# Mutations in a minibinder against a MarR family regulator

The target is a MarR family DNA-binding transcriptional regulator from Actinomycetes.

Target sequence: MEEPPNELAWAVHHLATAAAEVDAATARRMGLSAGDFLALKHLMVAEEPIGPVELGRLLGLTSGAATGLVDRLQRAGWVDRAPHPGDRRRQVLTATPRTTEAVLAELHPLAGDIARVSAALPAEHRRLVIDVLHDLARLHRRRTGEGRSSDRAKVE

Starting binder sequence: MNSFLDKVIKLFLKQSLKELEKIKEKGLDDSEEVEYAYKKAKEYLERLENGESIEFDDEFYEKFIRYLRRVRRRQRQ

Predicted complex (target, then binder):
């Protein structure tokens, strides 16, 4: 019996579960459902402005559900609407400073802890760990469907 | 390079710079703290825009957040 259960696979499972728990805790502290928090994550990482229609599509929501979600987030102060830069008739969504501060407050201490773990490794081991983690992330993304996704940070 | 945290930090810095620019333009606060915060935020944002992954300094983050909260109290009037 060489590797059952696979120690690496178990470690990956535990890490993924812990990361999901961090997201859930962040959402809970913000008074949000997991779905509402996922919406904010899309807005915070978007390279191009997106509006309610595109956000709804990313979340797999009907237009009515997307409107309700956006209205709820705006009313609670997490999202603002602004005119689209290239078409004043369209609106785009932005995460408010309240959103970015709340998310940073949760993530910043963990980033510091991870940096300390990284600093305790010899450089060649650090590089190896990073490469393996990238490979594992790529494998997980393949399991979600098309291999065309260019936004691998989206599933973390 | 494009981790979720880096993107959140980038957005936070953009929002902070916009707020600080308004304060400077209105002449409401020209303290050394405002100038320091503005210069550091610009420096970090430029590094992130150049594709660098940065560690957000705990001391800078705590000082920067404390400053912004104080400025916001003054601006709510």
């Amino acid at each position: 019996m060489e590797e059952p259960p696979n120690e690496l696979a178990w470690a990956v499972h535990h890490l993924a579960t812990a990361a999901a728990e961090v997201d859930a805790a962040t959402a809970r502290r913000m008074g949000l459902s997991a779905g509402d928090f996922l919406a904010l994550k899309h807005l915070m990482v978007a390279e191009e402005p997106i509006g309610p229609v595109e956000l709804g599509r990313l979340l797999g929501l009907t237009s009515g559900a997307a409107t309700g979600l956006v209205d709820r987030l705006q009313r609670a102060g997490w999202v603002d609407r602004a005119p689209h830069p290239g078409d004043r008739r369209r609106q785009v969504l932005t995460a408010t400073p309240r959103t970015t501060e709340a998310v940073l407050a949760e993530l910043h201490p963990l980033a510091g802890d991870i940096a300390r773990v990284s600093a305790a490794l010899p450089a060649e081991h650090r590089r190896l760990v990073i490469d393996v983690l990238h490979d594992l992330a790529r494998l997980h993304r393949r399991r979600t469907g098309e291999g065309r996704s260019s936004d691998r940070a989206k599933v973390e | 390079m494009n981790s979720f945290l880096d993107k959140v930090i980038k957005l936070f810095l953009k929002q902070s710079l916009k707020e600080l620019e308004k304060i400077k333009e209105k002449g409401l606060d020209d303290s050394e703290e405002v100038e320091y915060a503005y210069k550091k935020a610009k420096e970090y944002l430029e590094r992130l825009e150049n594709g660098e992954s940065i560690e957000f300094d705990d001391e800078f983050y705590e000082k920067f957040i404390r400053y912004l909260r104080r400025v916001r109290r003054r601006q709510r009037q």

All structures and outcomes here are computed rather than measured, so real binding may differ.

## The binder's loop and the target's His108 region

Trial 1 changes the binder by F56N, at a loop position where Phe56 rests against target His108. What follows for predicted binding is enhancement, and the variant becomes the current lead. Asn56 contacts target Ala111 and hydrogen bonds to the backbone of Gly112, while binder Glu55 also reaches Ala111 and binder Arg69 forms a salt bridge with target Glu101. A small polar side chain may suit this spot because it can pair with exposed backbone.

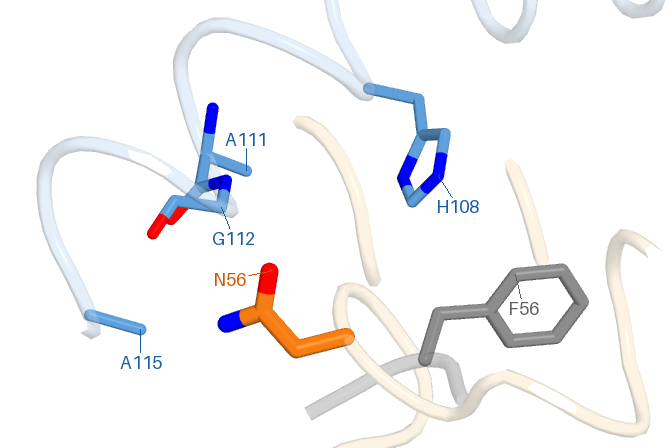
F56N near target His108, Ala111, Gly112 and Ala115, with the old side chain in gray, the new one in orange and target residues in blue. The close-ups each come from a single predicted structure, whose polar contacts are dashed; the description keeps to bonds found in a majority of the models.

Trial 2 tests N2D/I9K/L11I/N56F. Binder Asn2 has no lasting partner, Ile9 touches target Leu104, Leu11 touches Met44 and Thr100, and Asn56 holds its new contacts. Predicted binding goes down, and the mutations are dropped. Asp2 remains unengaged and Ile11 keeps both partners, but Lys9 only grazes target Leu104, and Phe56 gives up the backbone hydrogen bond. Undoing trial 1 probably contributes, though its share is not isolated.

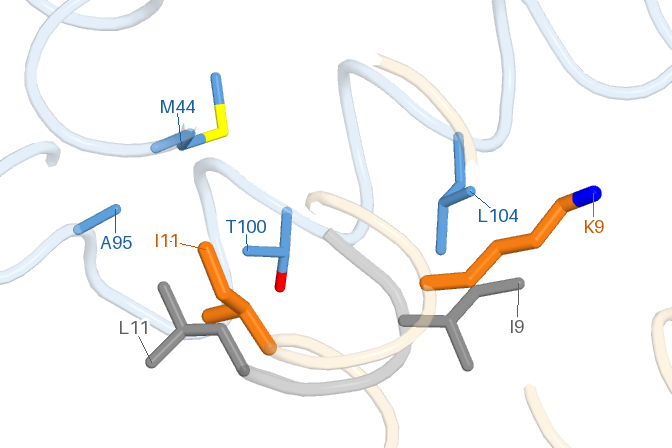
L11I and I9K beside target Met44, Ala95, Thr100 and Leu104.

## Helix 1 and the target's hydrophobic surface

Trial 3 introduces F4W/L5Y/F12Y/R69Q. Binder Phe4 lies against target Lys41, Val45 and Leu107, Leu5 against Leu104 and Leu107, and Phe12 against Thr100, Glu101 and Leu104; Arg69 pairs with Glu101. Should these mutations be made, recognition of the target is expected to deteriorate, so the current lead stands. Trp4 keeps the same partners, and Tyr5 and Tyr12 add hydrogen bonds to target His108 and Glu101, respectively. However, Gln69 cannot form the salt bridge, and binder Asn56 loses its backbone bond. The added bulk may disturb the overall fit more than the new bonds help it.

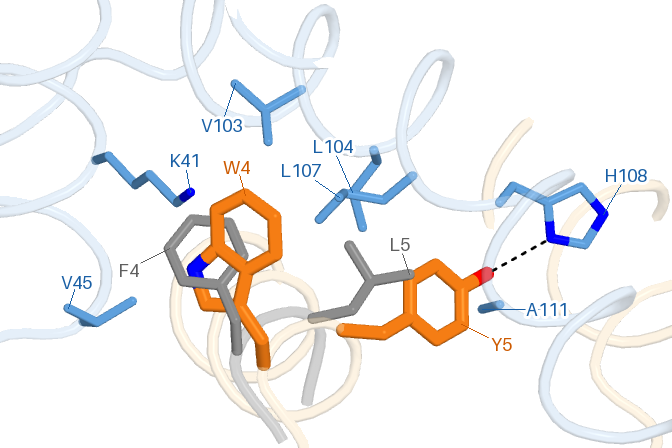
F4W and L5Y with target Lys41, Val45, Val103, Leu104, Leu107, His108 and Ala111.

Trial 4 concerns binder Val8, which sits among target Met44, Thr100, Val103 and Leu104. If V8L is made, binding is predicted to be much poorer, and valine is retained. Leu8 touches the same residues, yet the binder's distant loop loses the Glu55 contact with target Ala111 and the Asn56 bond to Gly112. The pocket appears closely sized to valine, so a longer side chain may shift the whole binder.

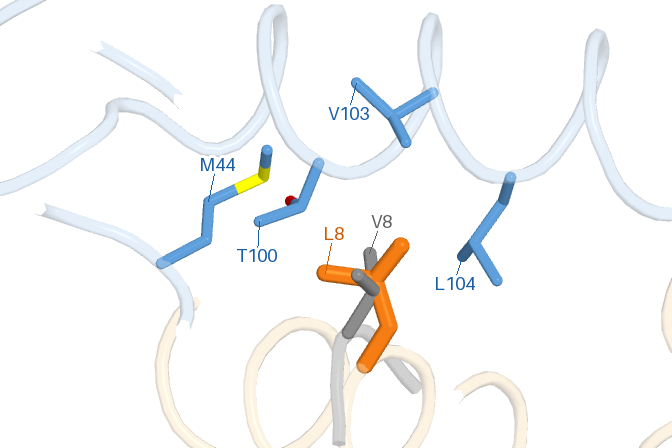
V8L among target Met44, Thr100, Val103 and Leu104.

Trial 5 applies F12K/E55R/N56L/R72M. Binder Phe12 covers target Thr100, Glu101 and Leu104, Glu55 and Asn56 meet Ala111, Asn56 also bonds to Gly112, and Arg72 pairs with Glu101. Against the target, this set makes for a worse predicted binder and is discarded. Lys12 forms a salt bridge with target Glu101 as Met72 loses one. Arg55 moves to target Ala115, and Leu56 meets His108 and Ala111 without the backbone bond. Relocating the salt bridge may not repay the loss of an aromatic ring and a hydrogen bond.

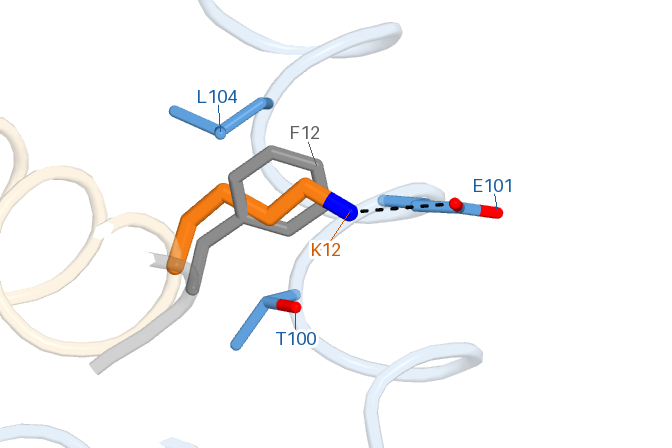
F12K beside target Thr100, Glu101 and Leu104.

Trial 6 combines K7I/V8L/F12Y/R72Y. Binder Lys7 touches target Val45, Val8 fills its pocket, Phe12 covers Thr100, Glu101 and Leu104, and Arg72 pairs with Glu101. The variant is flagged as probably far looser than the current lead in the model, and is set aside. Ile7 and Tyr72 find no stable partners, and Leu8 retains only target Leu104, although Tyr12 extends to Pro97. V8L could explain much of the decline, given its effect alone.

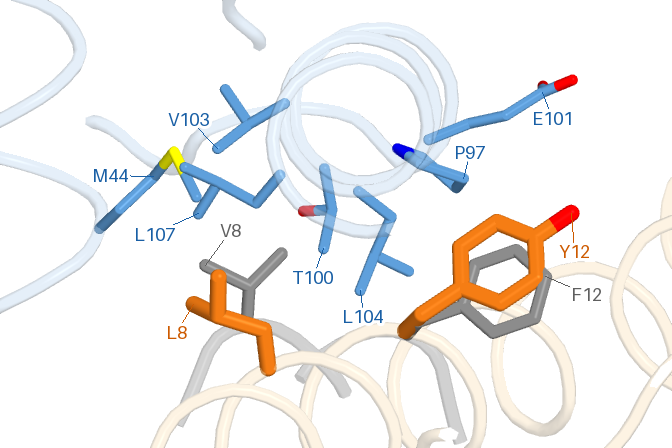
V8L and F12Y with target Met44, Pro97, Thr100, Glu101, Val103, Leu104 and Leu107.

## The loop together with the helical contacts

Trial 7 changes the binder by E55L, where Glu55 touches target Ala111. The predicted consequence is impaired binding, so the mutation is not kept. Leu55 only brushes Ala111, and binder Asn56 loses its bond to target Gly112. With asparagine next door, leucine may favor a loop shape that misaligns this bond.

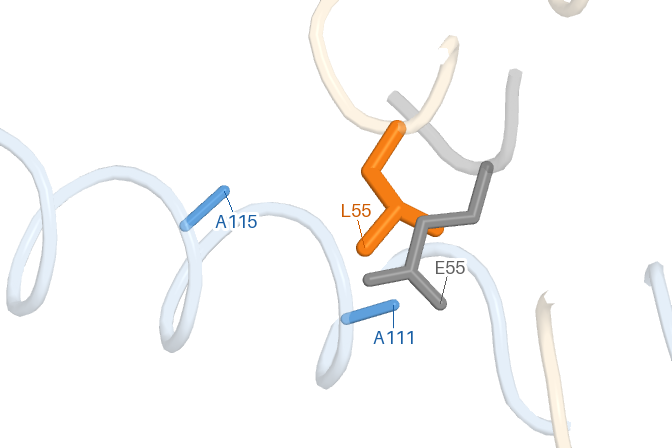
E55L near target Ala111 and Ala115.

Trial 8 tests F4Y/V8A/N56H/Y61W. Binder Phe4 contacts target Lys41, Val45 and Leu107, Val8 occupies its pocket, Asn56 engages Ala111 and Gly112, and Tyr61 leans on His108. Predicted binding goes down sharply, and the current lead stays. Tyr4 keeps its partners and Trp61 adds target Leu104, but Ala8 scarcely reaches Met44 and Leu104, and His56 makes only glancing contacts. Alanine probably underfills the pocket that leucine seems to crowd, though the other mutations may share responsibility.

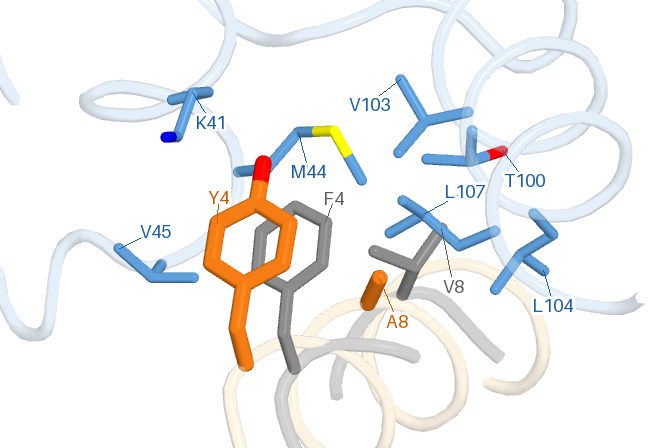
F4Y and V8A with target Lys41, Met44, Val45, Thr100, Val103, Leu104 and Leu107.

Trial 9 introduces I9Q/L11N/E55L/N56L. Binder Ile9 touches target Leu104, Leu11 touches Met44 and Thr100, and the two loop residues meet Ala111, with Asn56 bonded to Gly112. Should these mutations be made, predicted recognition continues about unaltered, and they are not adopted. Gln9 and Asn11 make only faint contacts. Leu55 now lies against target His108 and Ala111, the backbone of Leu56 bonds to His108, and binder Tyr61 bonds to the backbone of Ala105. A resettled loop may offset the thinner contacts of helix 1.

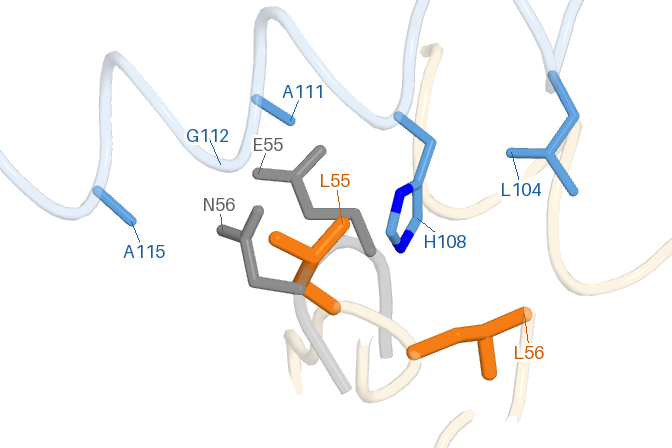
E55L and N56L near target Leu104, His108, Ala111, Gly112 and Ala115.

Trial 10 applies K7F/L11I/N56L/I65N. Binder Lys7 touches target Val45, Leu11 touches Met44 and Thr100, Asn56 engages Ala111 and Gly112, and Ile65 skims Glu101. If these mutations are made, modelled binding is likely to be much poorer, so they are dropped. The variant cannot be placed reliably on the target, leaving no contacts from which to infer a cause.

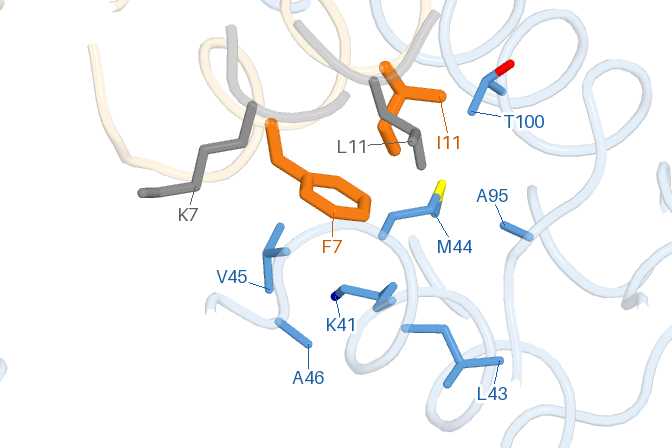
L11I and K7F, laid onto the earlier design's pose, with target Lys41, Leu43, Met44, Val45, Ala46, Ala95 and Thr100.

Trial 11 combines L5T/I54V/E55L/N56L. Binder Leu5 contacts target Leu104 and Leu107, Ile54 has no regular partner, and Glu55 and Asn56 hold the loop against Ala111 and Gly112. This set makes for a better predicted binder and becomes the current lead. Thr5 keeps only target Leu107, Val54 stays unengaged, Leu55 meets Ala111 and Gly112, and Leu56 lightly touches Leu104 and His108. Binder Val8 shifts from target Met44 and Thr100 toward Leu107, Tyr61 gains Leu104, and Asp58 bonds to His108. The binder seems to reseat, making the Gly112 hydrogen bond dispensable. No single mutation can be credited, and E55L was unfavorable alone.

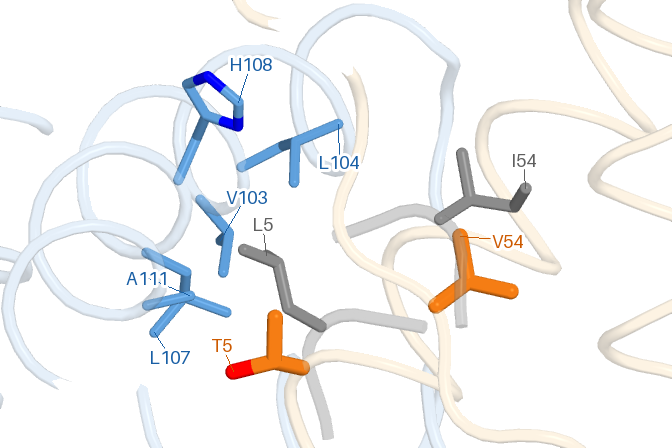
L5T and I54V with target Val103, Leu104, Leu107, His108 and Ala111.

## Helix 3 and the edges of the interface

Trial 12 tests F12Y/L56I/I65P/L68M. Binder Phe12 contacts target Glu101 and Leu104, Leu56 grazes Leu104 and His108, Ile65 touches Glu101, and Leu68 just reaches it. The model flags the variant as probably far looser than the current lead, which is retained. Tyr12 adds target Thr100 and a hydrogen bond to Glu101, while Ile56, Pro65 and Met68 make only marginal contacts. Proline lacks the backbone hydrogen that a helix needs, so distortion of helix 3 is a plausible cause.

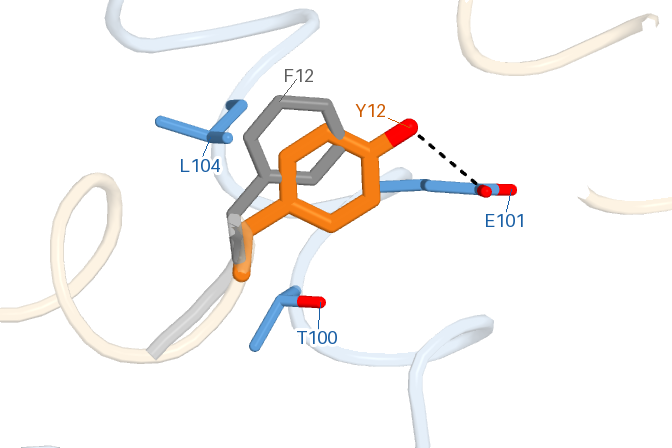
F12Y beside target Thr100, Glu101 and Leu104.

Trial 13 changes the binder by M1H/K7H/Q15W/R69H. Binder Lys7 touches target Val45 and now pairs with Glu47, while Gln15 touches Pro97 and hydrogen bonds to Thr100 and the Ala95 backbone. Binder Met1 and Arg69 have no persistent partners in this lead. What follows for predicted binding is impairment, and the set is dropped. His1 stays free and His69 bonds to target Glu101, but His7 loses the salt bridge and Trp15 keeps only Pro97. Losing these polar anchors probably outweighs the new bond.

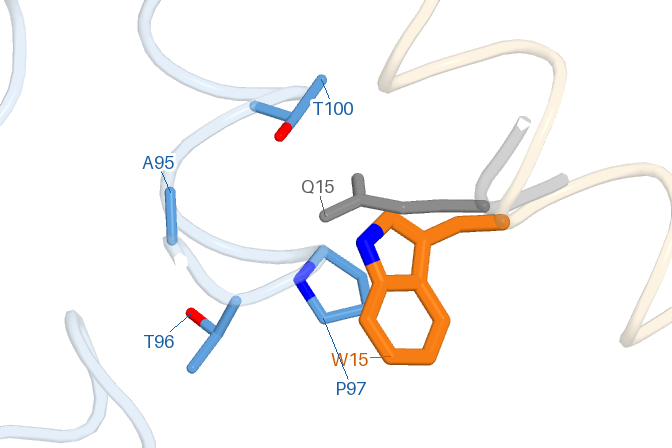
Q15W beside target Ala95, Thr96, Pro97 and Thr100.

Trial 14 introduces N2L/E21D/N50K/R69K, at binder positions that make no sustained contact with the target. Predicted binding goes up, and the variant becomes the current lead. None of the new side chains engages the target either, and binder Leu55 loses its contact with target Gly112. The contacts do not explain the gain, which might arise from the binder's own fold or surface charge.

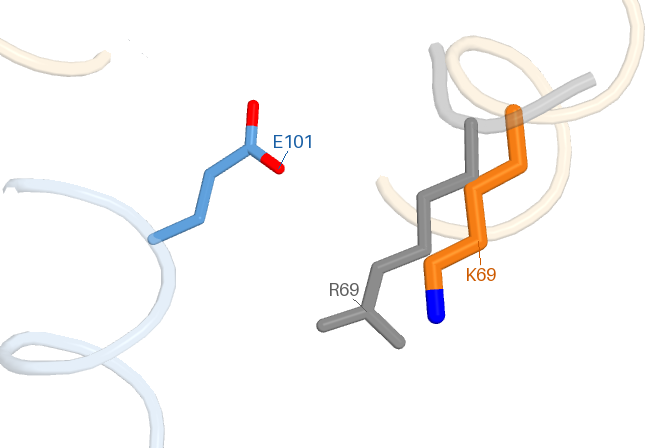
R69K with target Glu101.

Trial 15 applies L11Q/S31P/V34N/K63R. Of these binder residues only Leu11 engages the target, at Met44 and Thr100. Should the mutations be made, recognition is expected to remain much the same, so the current lead stands. Gln11 keeps both partners, the other new residues remain unengaged, and binder Lys7 adds a bond to the backbone of target Val45. Position 11 may be exposed enough to accept a neutral polar side chain.

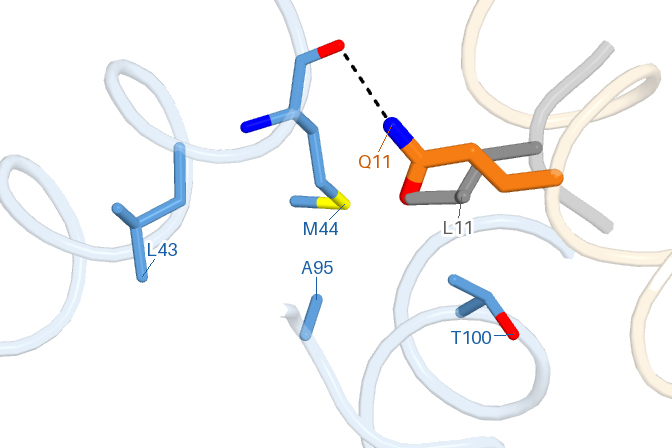
L11Q with target Leu43, Met44, Ala95 and Thr100.

Trial 16 combines K7I/L11K/F12L/Y61M. Binder Lys7 engages target Val45 and Glu47, Leu11 meets Met44 and Thr100, Phe12 covers Glu101 and Leu104, and Tyr61 covers Leu104 and His108. If these mutations are made, binding is predicted to be much poorer, and they are not kept. Lys11 and Met61 retain their partners, but Ile7 loses the salt bridge and Leu12 trades target Leu104 for Thr100. Removing both rings from around Leu104 may loosen the fit, although no mutation is isolated.

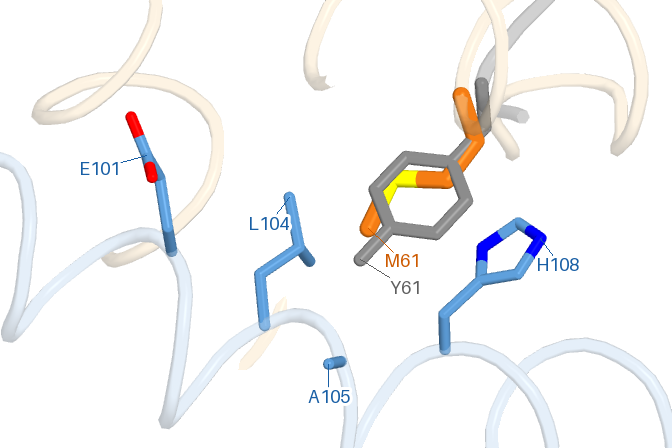
Y61M with target Glu101, Leu104, Ala105 and His108.

## The interface as a whole

The best design comes from trial 14 and carries N2L/L5T/E21D/N50K/I54V/E55L/F56L/R69K relative to the start. It is predicted to bind far better than the starting design, with a confidently modelled interface.

Final binder sequence: MLSFTDKVIKLFLKQSLKELDKIKEKGLDDSEEVEYAYKKAKEYLERLEKGESVLLDDEFYEKFIRYLKRVRRRQRQ

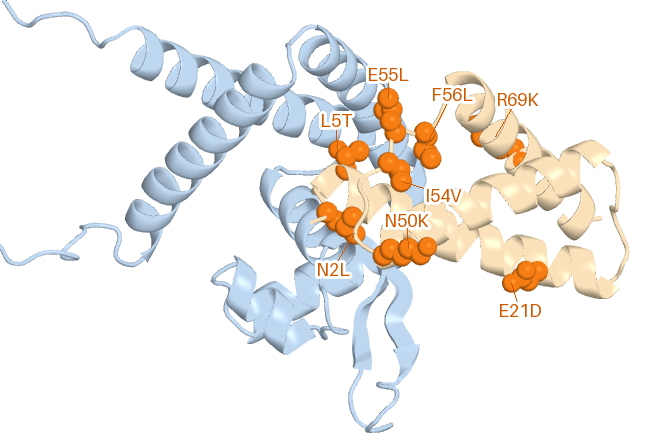
The final complex, with the target in pale blue, the binder in pale orange and side chains that differ from the start as orange spheres.

The predictions favor a closely fitted hydrophobic face on helix 1. Binder Val8, against target Val103, Leu104 and Leu107, has the clearest requirement, since leucine alone causes a large predicted loss and alanine accompanies another. Binder Phe4 covers target Lys41, Val45, Val103 and Leu107, while Phe12 and, from helix 3, Tyr61 supply aromatic rings around Leu104. Every variant replacing one of these rings fares worse, although always with other mutations present.

Around this core, the predictions favor polar partners: binder Lys7 for target Glu47, Gln15 for Thr100 and the Ala95 backbone, Asp58 for His108, and Arg72 for Glu101. Position 5 accepts a small threonine, and position 11 appears to tolerate neutral polar residues. The loop works with Glu55 and Asn56, or with two leucines alongside Thr5 and Val54, so its positions are best chosen together. The predictions argue against resizing Val8, placing proline within helix 3, and trading the polar anchors for hydrophobic side chains.